# Holding a greasy groove ringed with lysines

The surface we want to cover poses two problems at once. Helices on the target offer a strip of nonpolar side chains, which wants an oily partner, but lysines and arginines crowd its edges, and they want acids. A binder has to bury the strip without leaving those charges unanswered. The target is the large ribosomal subunit protein uL22 from Bacteroidota.

Target: MGKRKRLMAEEIKNKKSQTYFAKLNKCPMSARKMRPIANLVRGKSIEDALVILKTTPKKGARFLYKLLLHNIDNYKQKSKSGLRIEEAQLYIKTLMVNQGPALKRYRPAARGSAHPIRKESCHIYMELASRVEEMSANINNSEVESFNNTEV

Our binder is a small helical protein of 88 residues.

Starting binder: GEMSRAEFRAAMRRIMRRIRNLLEAFKEFLEEPEEDDEEDEELKELYRAFLIARMIEGLEAMEEYDGDDTEDIREEFRRLRAEVIAAL

The predicted pose of the binder on its target:
């Protein structure tokens, strides 16, 4: 691999190391059933998402809040801000539910060959972001007018 | 600009609504049979952390706003805080 390709690969690796994401592949639930639950929490703060998912009685909610917990752990390990979780203002920036492969199962049929049955799966991608970290980056670019306006 | 009385009351009601929602979810979580202790304990501590943070946010808002005619909402918050402490 040439120097230019290696430098580009390192830049991509560094960008990925700055994102807080988790995946659940081959979740044993159809994308059609998972998407309504994902829609309830997409864009929500993790605080709101935890409440919604815990109080939703659907099985898909358990998959999502376990995934959310893993993502929060990823934030704790990778974040350089030093913020506590409750101070970081984390929110679900991206939540995608894609159809996964169907698992082929065979049920014995009366006389003749087995009949396939389809068990659907989905792939879930969740990315968190911190509004505090985003505000800090924006302050470096745009000014502290909101801070000054607070005192006027 | 500076926070008005109406803005203070709205902020306090938003904080209290968040606390009530968290408390409801936390109480439901505690009522479930234990299945998996390590992840469940992490989730319990996360709810506790958010509850404490929202209570501190409410206390700080009440200390920073010194306007009059707010004793009703301050008392409502104190009752909610007592309920949270009893659940923790």
């Amino acid at each position: 691999m040439g120097k230019r390709k290696r430098l580009m690969a390192e830049e991509i690796k560094n960008k990925k190391s700055q994102t807080y994401f988790a995946k659940l592949n081959k979740c044993p639930m159809s994308a059609r059933k998972m998407r309504p639950i994902a829609n309830l929490v997409r864009g929500k703060s993790i605080e709101d998402a935890l409440v919604i998912l815990k109080t939703t009685p659907k099985k898909g909610a358990r998959f999502l809040y376990k995934l959310l917990l893993h993502n929060i752990d990823n934030y704790k390990q990778k974040s350089k801000s030093g913020l506590r979780i409750e101070e970081a203002q984390l929110y679900i920036k991206t939540l995608m539910v894609n159809q996964g492969p169907a698992l082929k199962r065979y049920r014995p049929a009366a006389r003749g060959s087995a009949h396939p049955i389809r068990k659907e799966s989905c792939h879930i991608y969740m990315e968190l972001a911190s509004r505090v970290e985003e505000m800090s980056a924006n302050i470096n670019n745009s000014e502290v007018e909101s801070f000054n306006n607070t005192e006027v | 600009g500076e926070m008005s009385r109406a803005e203070f009351r709205a902020a306090m009601r938003r904080i209290m609504r968040r606390i009530r929602n968290l408390l409801e979810a936390f109480k439901e979580f505690l009522e479930e049979p234990e299945e998996d202790d390590e992840e469940d304990e992490e989730l319990k501590e996360l709810y506790r952390a958010f509850l404490i943070a929202r209570m501190i946010e409410g206390l700080e808002a009440m200390e920073e706003y010194d306007g009059d005619d707010t004793e009703d909402i301050r008392e409502e918050f104190r009752r909610l805080r007592a309920e949270v402490i009893a659940a923790l």

Everything I show, the structures and the verdicts alike, comes from computer prediction judged at the binding interface, not from measurement.

On the target, the nonpolar strip includes I46, L50, V51, L69, I72 and I85. Around it sit K54, K58, R62 and K66, with the acids E47 and E86 at one end. The binder lays two helices here. Helix 1 brings N21, L22, A25 and F29 towards V51 and K54. Helix 2 brings L43, L46 and F50 to the strip, with E39 and D40 facing K66 and R54 facing E47. We change side chains and compare each mutant with the running best, which at the outset is the starting binder.

## D40R and F50S

Note: D40R with F50S is expected to weaken the complex with the target, and by a large margin. The running best stays. In it, binder D40 forms a salt bridge with target K66, while F50 touches I46, E47, L50, I85 and E86. The mutant gives no dependable pose, so its new contacts can't be read. A likely reason is that arginine brings positive charge towards a lysine while serine gives up a large nonpolar surface, but the pair doesn't tell us which matters more.

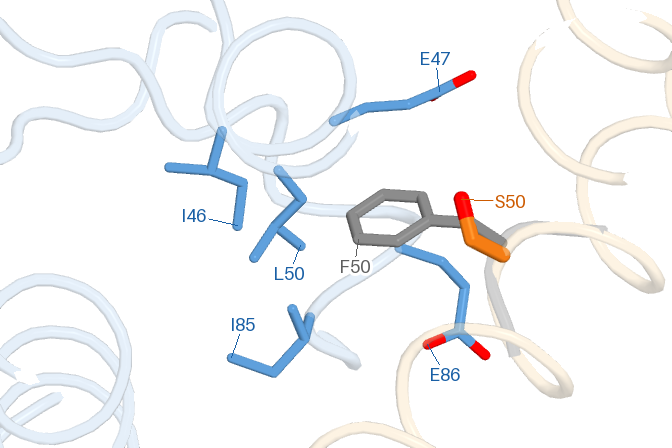
Binder change F50S, with the old side chain in gray, the new one in orange and target residues I46, E47, L50, I85 and E86 in blue, laid onto the earlier design's pose. Each close-up shows one of several predicted models, with close polar atoms joined by dashes; only those that persist from model to model count as bonds in the text.

## L22Q, E28P and F50W

L22Q, E28P and F50W against the target: predicted unfavorable, again by a wide margin. We keep the running best. Its L22 touches target E47 and V51, E28 comes only lightly near K54 and T55, and F50 fills the same five-residue site as before. Once more the predicted complex is too uncertain to read. Glutamine is more polar than leucine, and proline tends to disrupt a helix, so tryptophan can't be judged on its own here.

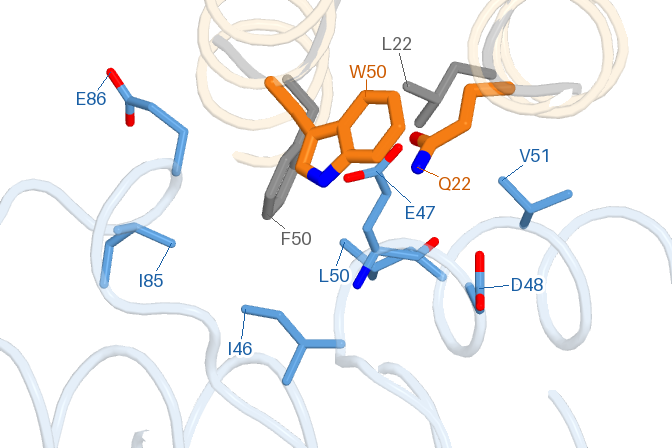
Binder changes F50W and L22Q beside target residues I46, E47, D48, L50, V51, I85 and E86, laid onto the earlier design's pose.

## E39D and F50L

The thing to know about E39D with F50L is that it is predicted to weaken the interaction with the target severely. Neither change is carried forward. In the running best, E39 pairs with target K66, rests on L69 and hydrogen-bonds to H70. Aspartate keeps the charge on a shorter side chain, and leucine stays nonpolar but loses the aromatic ring. Those losses may contribute, though no reliable pose shows how, and the two changes aren't separated.

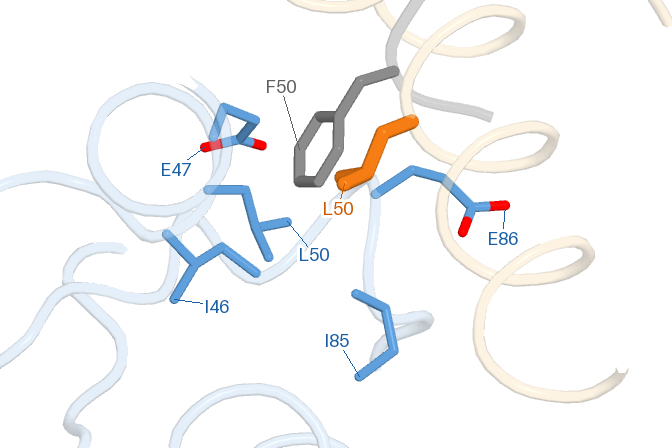
Binder change F50L beside target residues I46, E47, L50, I85 and E86.

## R18Y and E42D

Effect on affinity of R18Y with E42D: detrimental, the prediction says, and strongly so. The running best keeps R18, at most a light neighbor of target E47, and E42, which leans on L69 with its charge close to that of D73. Tyrosine removes a positive charge near an acid, and aspartate shortens the reach towards L69. Either could hurt, but such modest starting contacts don't really explain so large a drop, and the mutant's own contacts are unresolved.

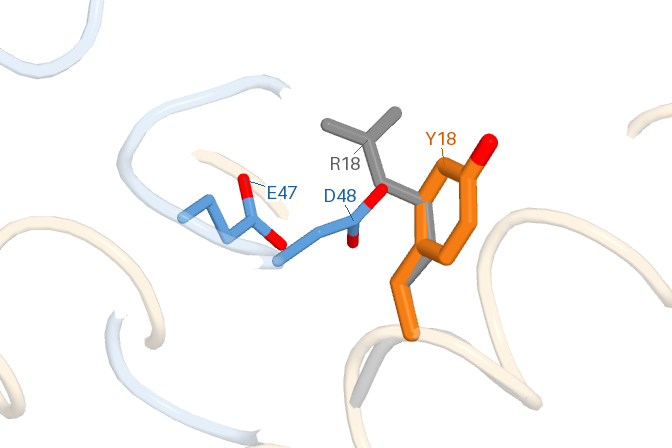
Binder change R18Y beside target residues E47 and D48, laid onto the earlier design's pose.

## E32R

Entry E32R, a single change; effect: predicted unfavorable for binding, a plain loss rather than a dramatic one. The running best holds. Its E32 sits in the loop between the helices and makes a salt bridge with target K54. Arginine reverses that charge, so the likely reason is repulsion where there was attraction. The new pose is too doubtful to show where the arginine goes, but nothing else has changed, so the loss belongs to this change.

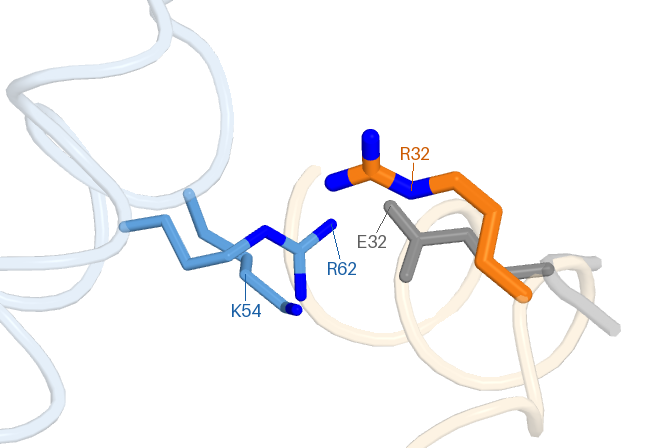
Binder change E32R beside target residues K54 and R62.

## F50K

Note: F50K, also alone, is expected to weaken the complex with the target by a large margin. We return to the running best and its phenylalanine, set among target I46, E47, L50, I85 and E86. Two of those residues are acids, so lysine might look plausible. The prediction disagrees, probably because a charged chain can't replace the ring's nonpolar contact. The pose itself is unreliable, but this time no companion change shares the blame.

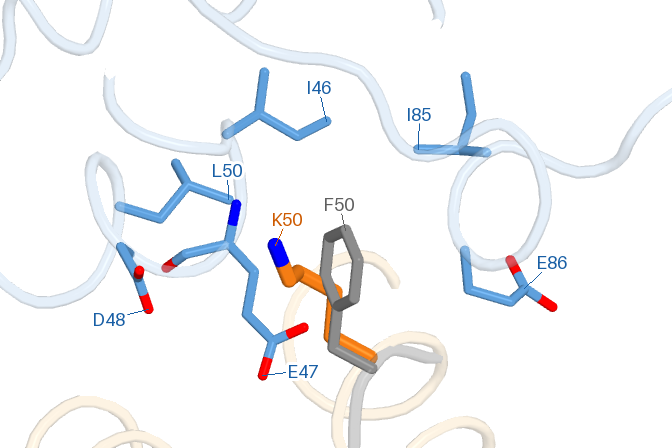
Binder change F50K beside target residues I46, E47, D48, L50, I85 and E86, laid onto the earlier design's pose.

## A25S, E39D and R54L

A25S, E39D and R54L against the target: predicted unfavorable, with a large loss. None is kept. In the running best, A25 touches target V51 and K54, E39 answers K66, and R54 forms a salt bridge with E47. Leucine at 54 can't make that charged pair, serine adds polarity beside V51, and aspartate shortens the acid. Any of these may matter. The contacts after the change can't be trusted, so the blame stays shared.

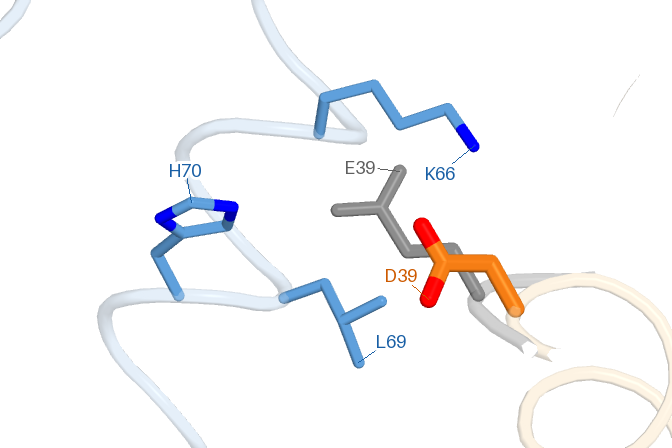
Binder change E39D beside target residues K66, L69 and H70, laid onto the earlier design's pose.

## L46D

The thing to know about L46D is that, on its own, it is predicted to weaken the interaction with the target greatly. The running best keeps L46, which lies against target L50 and I85. Aspartate is smaller and charged, and the likely problem is putting that charge against two nonpolar side chains. We get no trustworthy view of the new contacts, but the loss is tied to this one position.

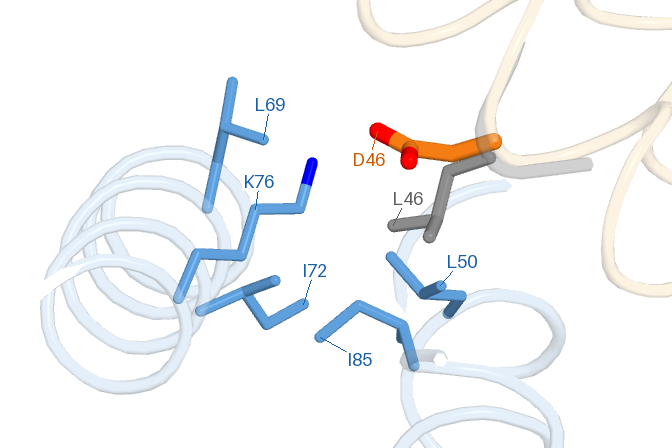
Binder change L46D beside target residues L50, L69, I72, K76 and I85, laid onto the earlier design's pose.

## A25L, F29D and L46I

Effect on affinity of A25L, F29D and L46I together: a large detriment is predicted. The running best is unchanged. There, A25 meets target V51 and K54, F29 covers K54, and L46 meets L50 and I85. Aspartate at 29 could attract the lysine, but it gives up the aromatic surface. Leucine at 25 is much bulkier than alanine and may crowd the site, while isoleucine at 46 is the mildest swap. With no dependable pose, we can't say which one does the damage.

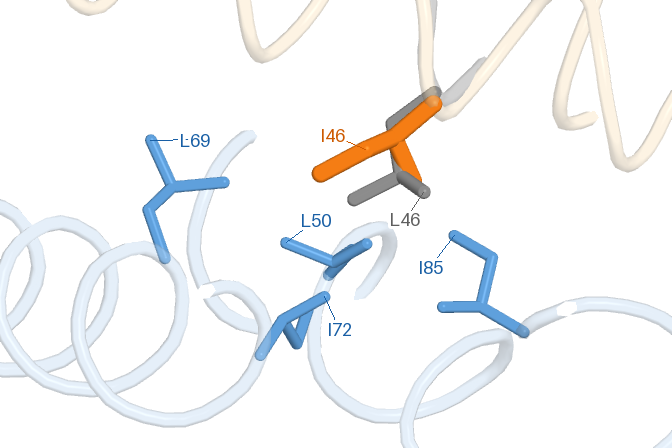
Binder change L46I beside target residues L50, L69, I72 and I85.

## F29H, E32F and E39R

Entry F29H, E32F and E39R; effect: predicted neutral for binding, about level with the running best, which we keep. Here the pose is readable. H29 still touches target K54, F32 loses the salt bridge to K54 and only grazes it, and R39 leaves K66 to pair with D73. Elsewhere, R62 changes partner from E35 to E34, while Y47 loses its contact with L50 and its hydrogen bond to that residue's backbone. My reading is a trade: some charged pairs vanish and others replace them.

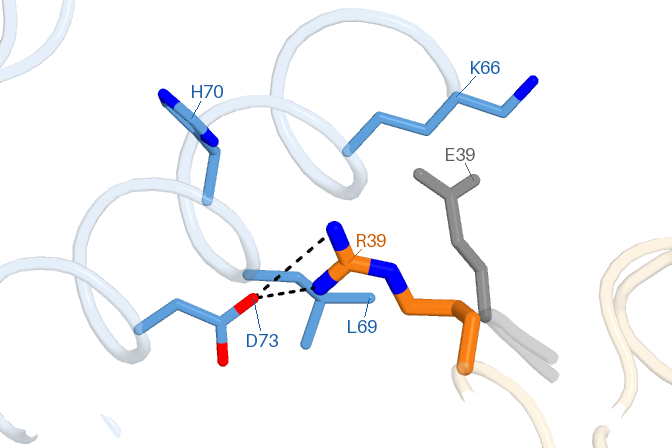
Binder change E39R beside target residues K66, L69, H70 and D73.

## G1A and N21E

Note: G1A with N21E is expected to weaken the complex with the target, and heavily. The running best keeps both original residues. G1 has no steady contact with the target, whereas N21 touches V51. Glutamate puts a full charge beside that valine, a plausible reason for the loss. Suspicion therefore leans towards position 21, but the changes come together and the pose is unclear, so it remains a suspicion.

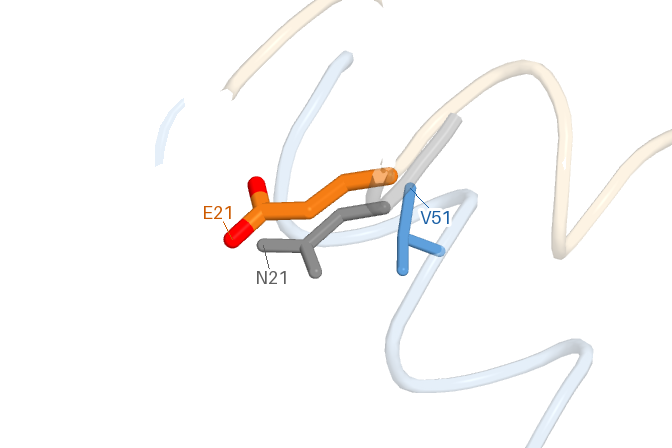
Binder change N21E beside target residue V51.

## A49I

A49I against the target: predicted favorable, a plain gain from one change. It becomes the running best. Alanine at 49 only brushes target E86, while isoleucine makes a fuller contact with it, probably because the larger side chain offers more surface. The gain comes despite two losses elsewhere, the E35 salt bridge with R62 and the L46 contact with I85.

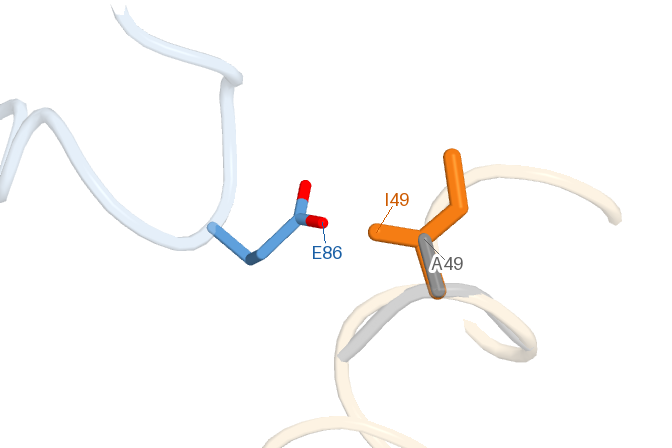
Binder change A49I beside target residue E86.

## A25V, Y47L and I56R

The thing to know about A25V, Y47L and I56R is that together they are predicted to strengthen the interaction with the target, a plain gain. All three join A49I in the running best. V25 keeps the contacts with target V51 and K54, while L47 loses tyrosine's contacts with L50 and K54. Position 56 has no steady contact before or after. Around them, D40 pairs with K54, L43 reaches L50, and E39's backbone hydrogen-bonds to Y65, but L22 loses V51 and both F29 and E32 lose K54. These mixed contacts don't explain the gain or assign it to one change.

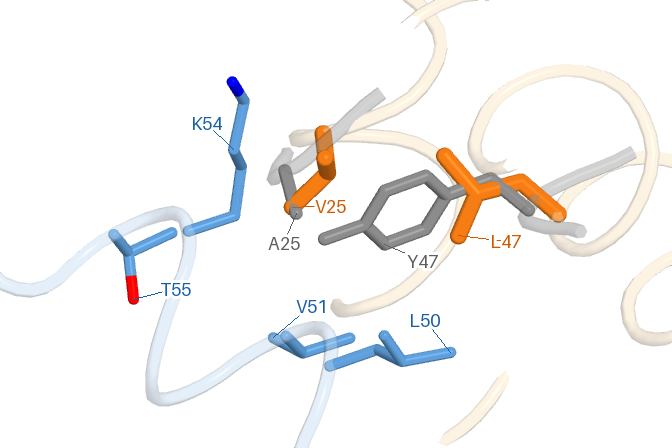
Binder changes A25V and Y47L beside target residues L50, V51, K54 and T55.

## E39L and L43I

Effect on affinity of E39L with L43I: beneficial, the prediction says, and plainly so. Both enter the running best. Before the change, E39 rests on target K66 and L69, with its backbone bonded to Y65. L39 gives up that bond and touches R62, Y65 and K66 instead. I43 keeps Y65 but loses L50 and K54. F29 now reaches K54 and Y65, and E28 meets K54, while D40 loses its links to K54 and Y65. More nonpolar contact around Y65 may be the reason, though the two changes share the credit.

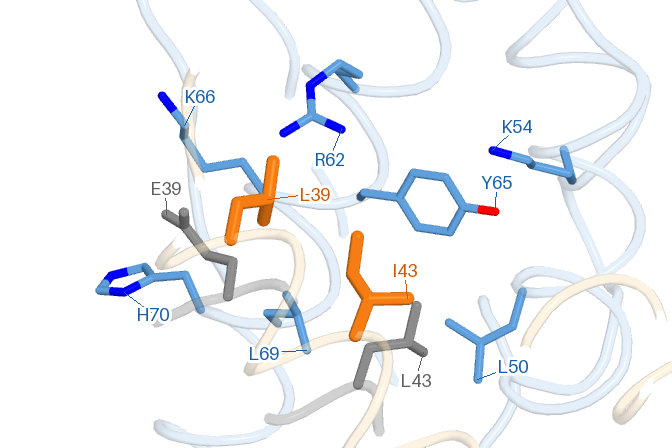
Binder changes E39L and L43I beside target residues L50, K54, R62, Y65, K66, L69 and H70.

## N21D, E42Q and R54Y

Entry N21D, E42Q and R54Y; effect: predicted strongly unfavorable for binding. The running best stays. D21 still touches target V51, Q42 retains only a slight contact with L69, and Y54 swaps the salt bridge with E47 for a hydrogen bond. R18 gains a salt bridge with D48 and E34 a hydrogen bond to Y65, but L22 loses E47, E28 loses K54 and F29 loses Y65. Losing the positive charge opposite E47 is one likely cause among several.

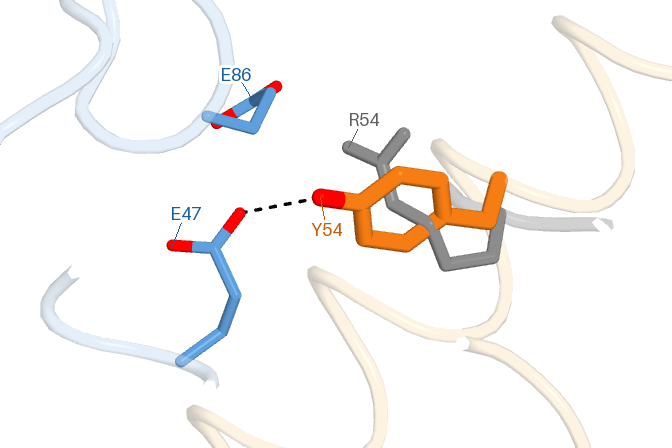
Binder change R54Y beside target residues E47 and E86.

## E34D, R54Y and E75A

Note: E34D, R54Y and E75A are expected to weaken the complex with the target by a large margin. We discard them. In the running best, E34 pairs with target K58 and rests on R62. D34 holds neither, perhaps because its side chain is shorter. Y54 again has a hydrogen bond to E47 in place of the salt bridge, and L22 loses its contact with E47. Position 75 has no steady contact either way, so the visible losses lie at the other two sites, unseparated.

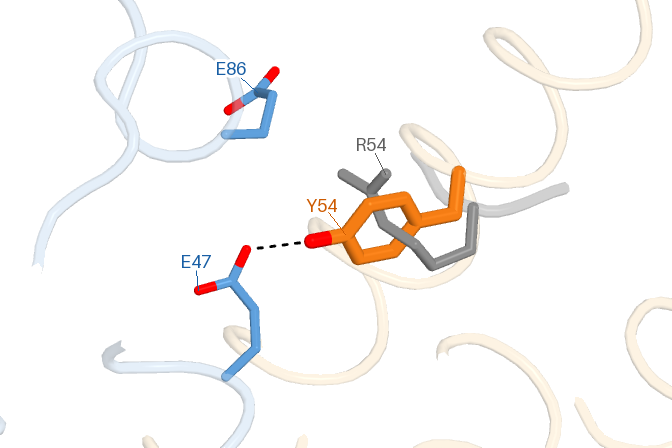
Binder change R54Y, made alongside E34D and E75A, beside target residues E47 and E86.

## N21D, P33L and R54Y

N21D, P33L and R54Y against the target: predicted unfavorable, and by a lot. The running best stands. Its N21 touches target V51, its R54 pairs with E47, and its P33, in the loop, has no steady contact. The likely trouble includes removing arginine's positive charge, but the pose is too uncertain to confirm it or to clear the loop change.

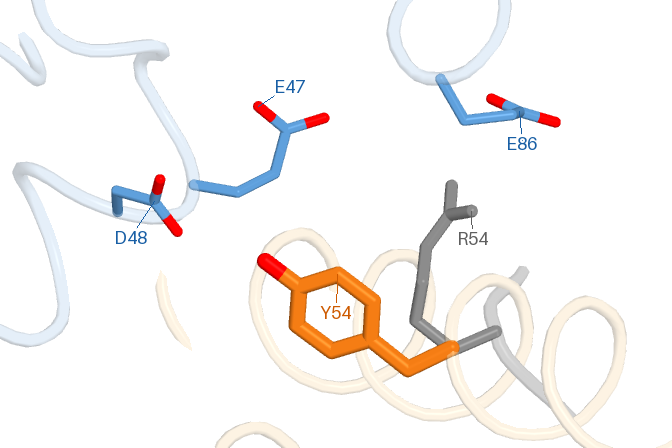
Binder change R54Y, made alongside N21D and P33L, beside target residues E47, D48 and E86.

## Where the design ends up

The overall best carries A25V, E39L, L43I, Y47L, A49I and I56R, and is predicted to be far better than the starting binder.

Final binder: GEMSRAEFRAAMRRIMRRIRNLLEVFKEFLEEPEEDDELDEEIKELLRIFLIARMREGLEAMEEYDGDDTEDIREEFRRLRAEVIAAL

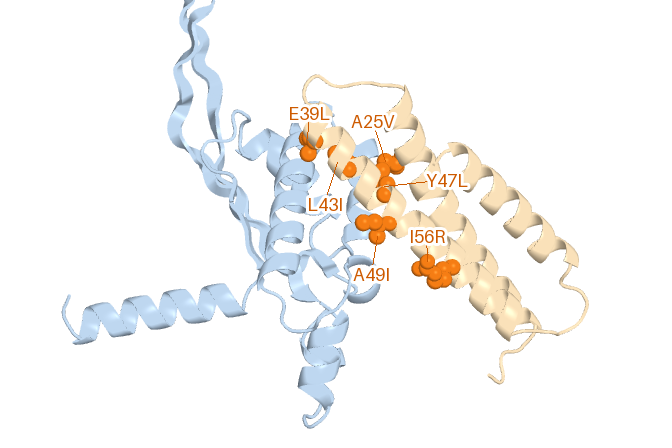
The whole final complex, with the target in pale blue, the binder in pale orange and the side chains that differ from the start as orange spheres.

## What this target wants from a binder

The predictions favor a nonpolar core on helix 2. F50 is its anchor: lysine alone costs a great deal there, and serine, leucine and tryptophan appear only in losing combinations. Position 46 also wants a nonpolar side chain, since aspartate alone is very costly. At 49, isoleucine is the clearest single gain. Leucine at 39 and isoleucine at 43 do well as a pair near target Y65, and valine at 25 belongs to a winning set, though its own share is unknown.

Around that core, the predictions favor charges that answer the target's. Keep an acid at 32 rather than arginine, which loses on its own near K54. E34 and D40 suit the basic residues K58 and R62 in the final model. R54 suits E47, and every set that replaces it loses heavily, though never in isolation. N21 is best left alone for the same reason: its acidic replacements always lose, but always in company.

What to avoid, then, is charge pressed into the nonpolar strip, or positive charge brought up to the lysines without an acid to receive it.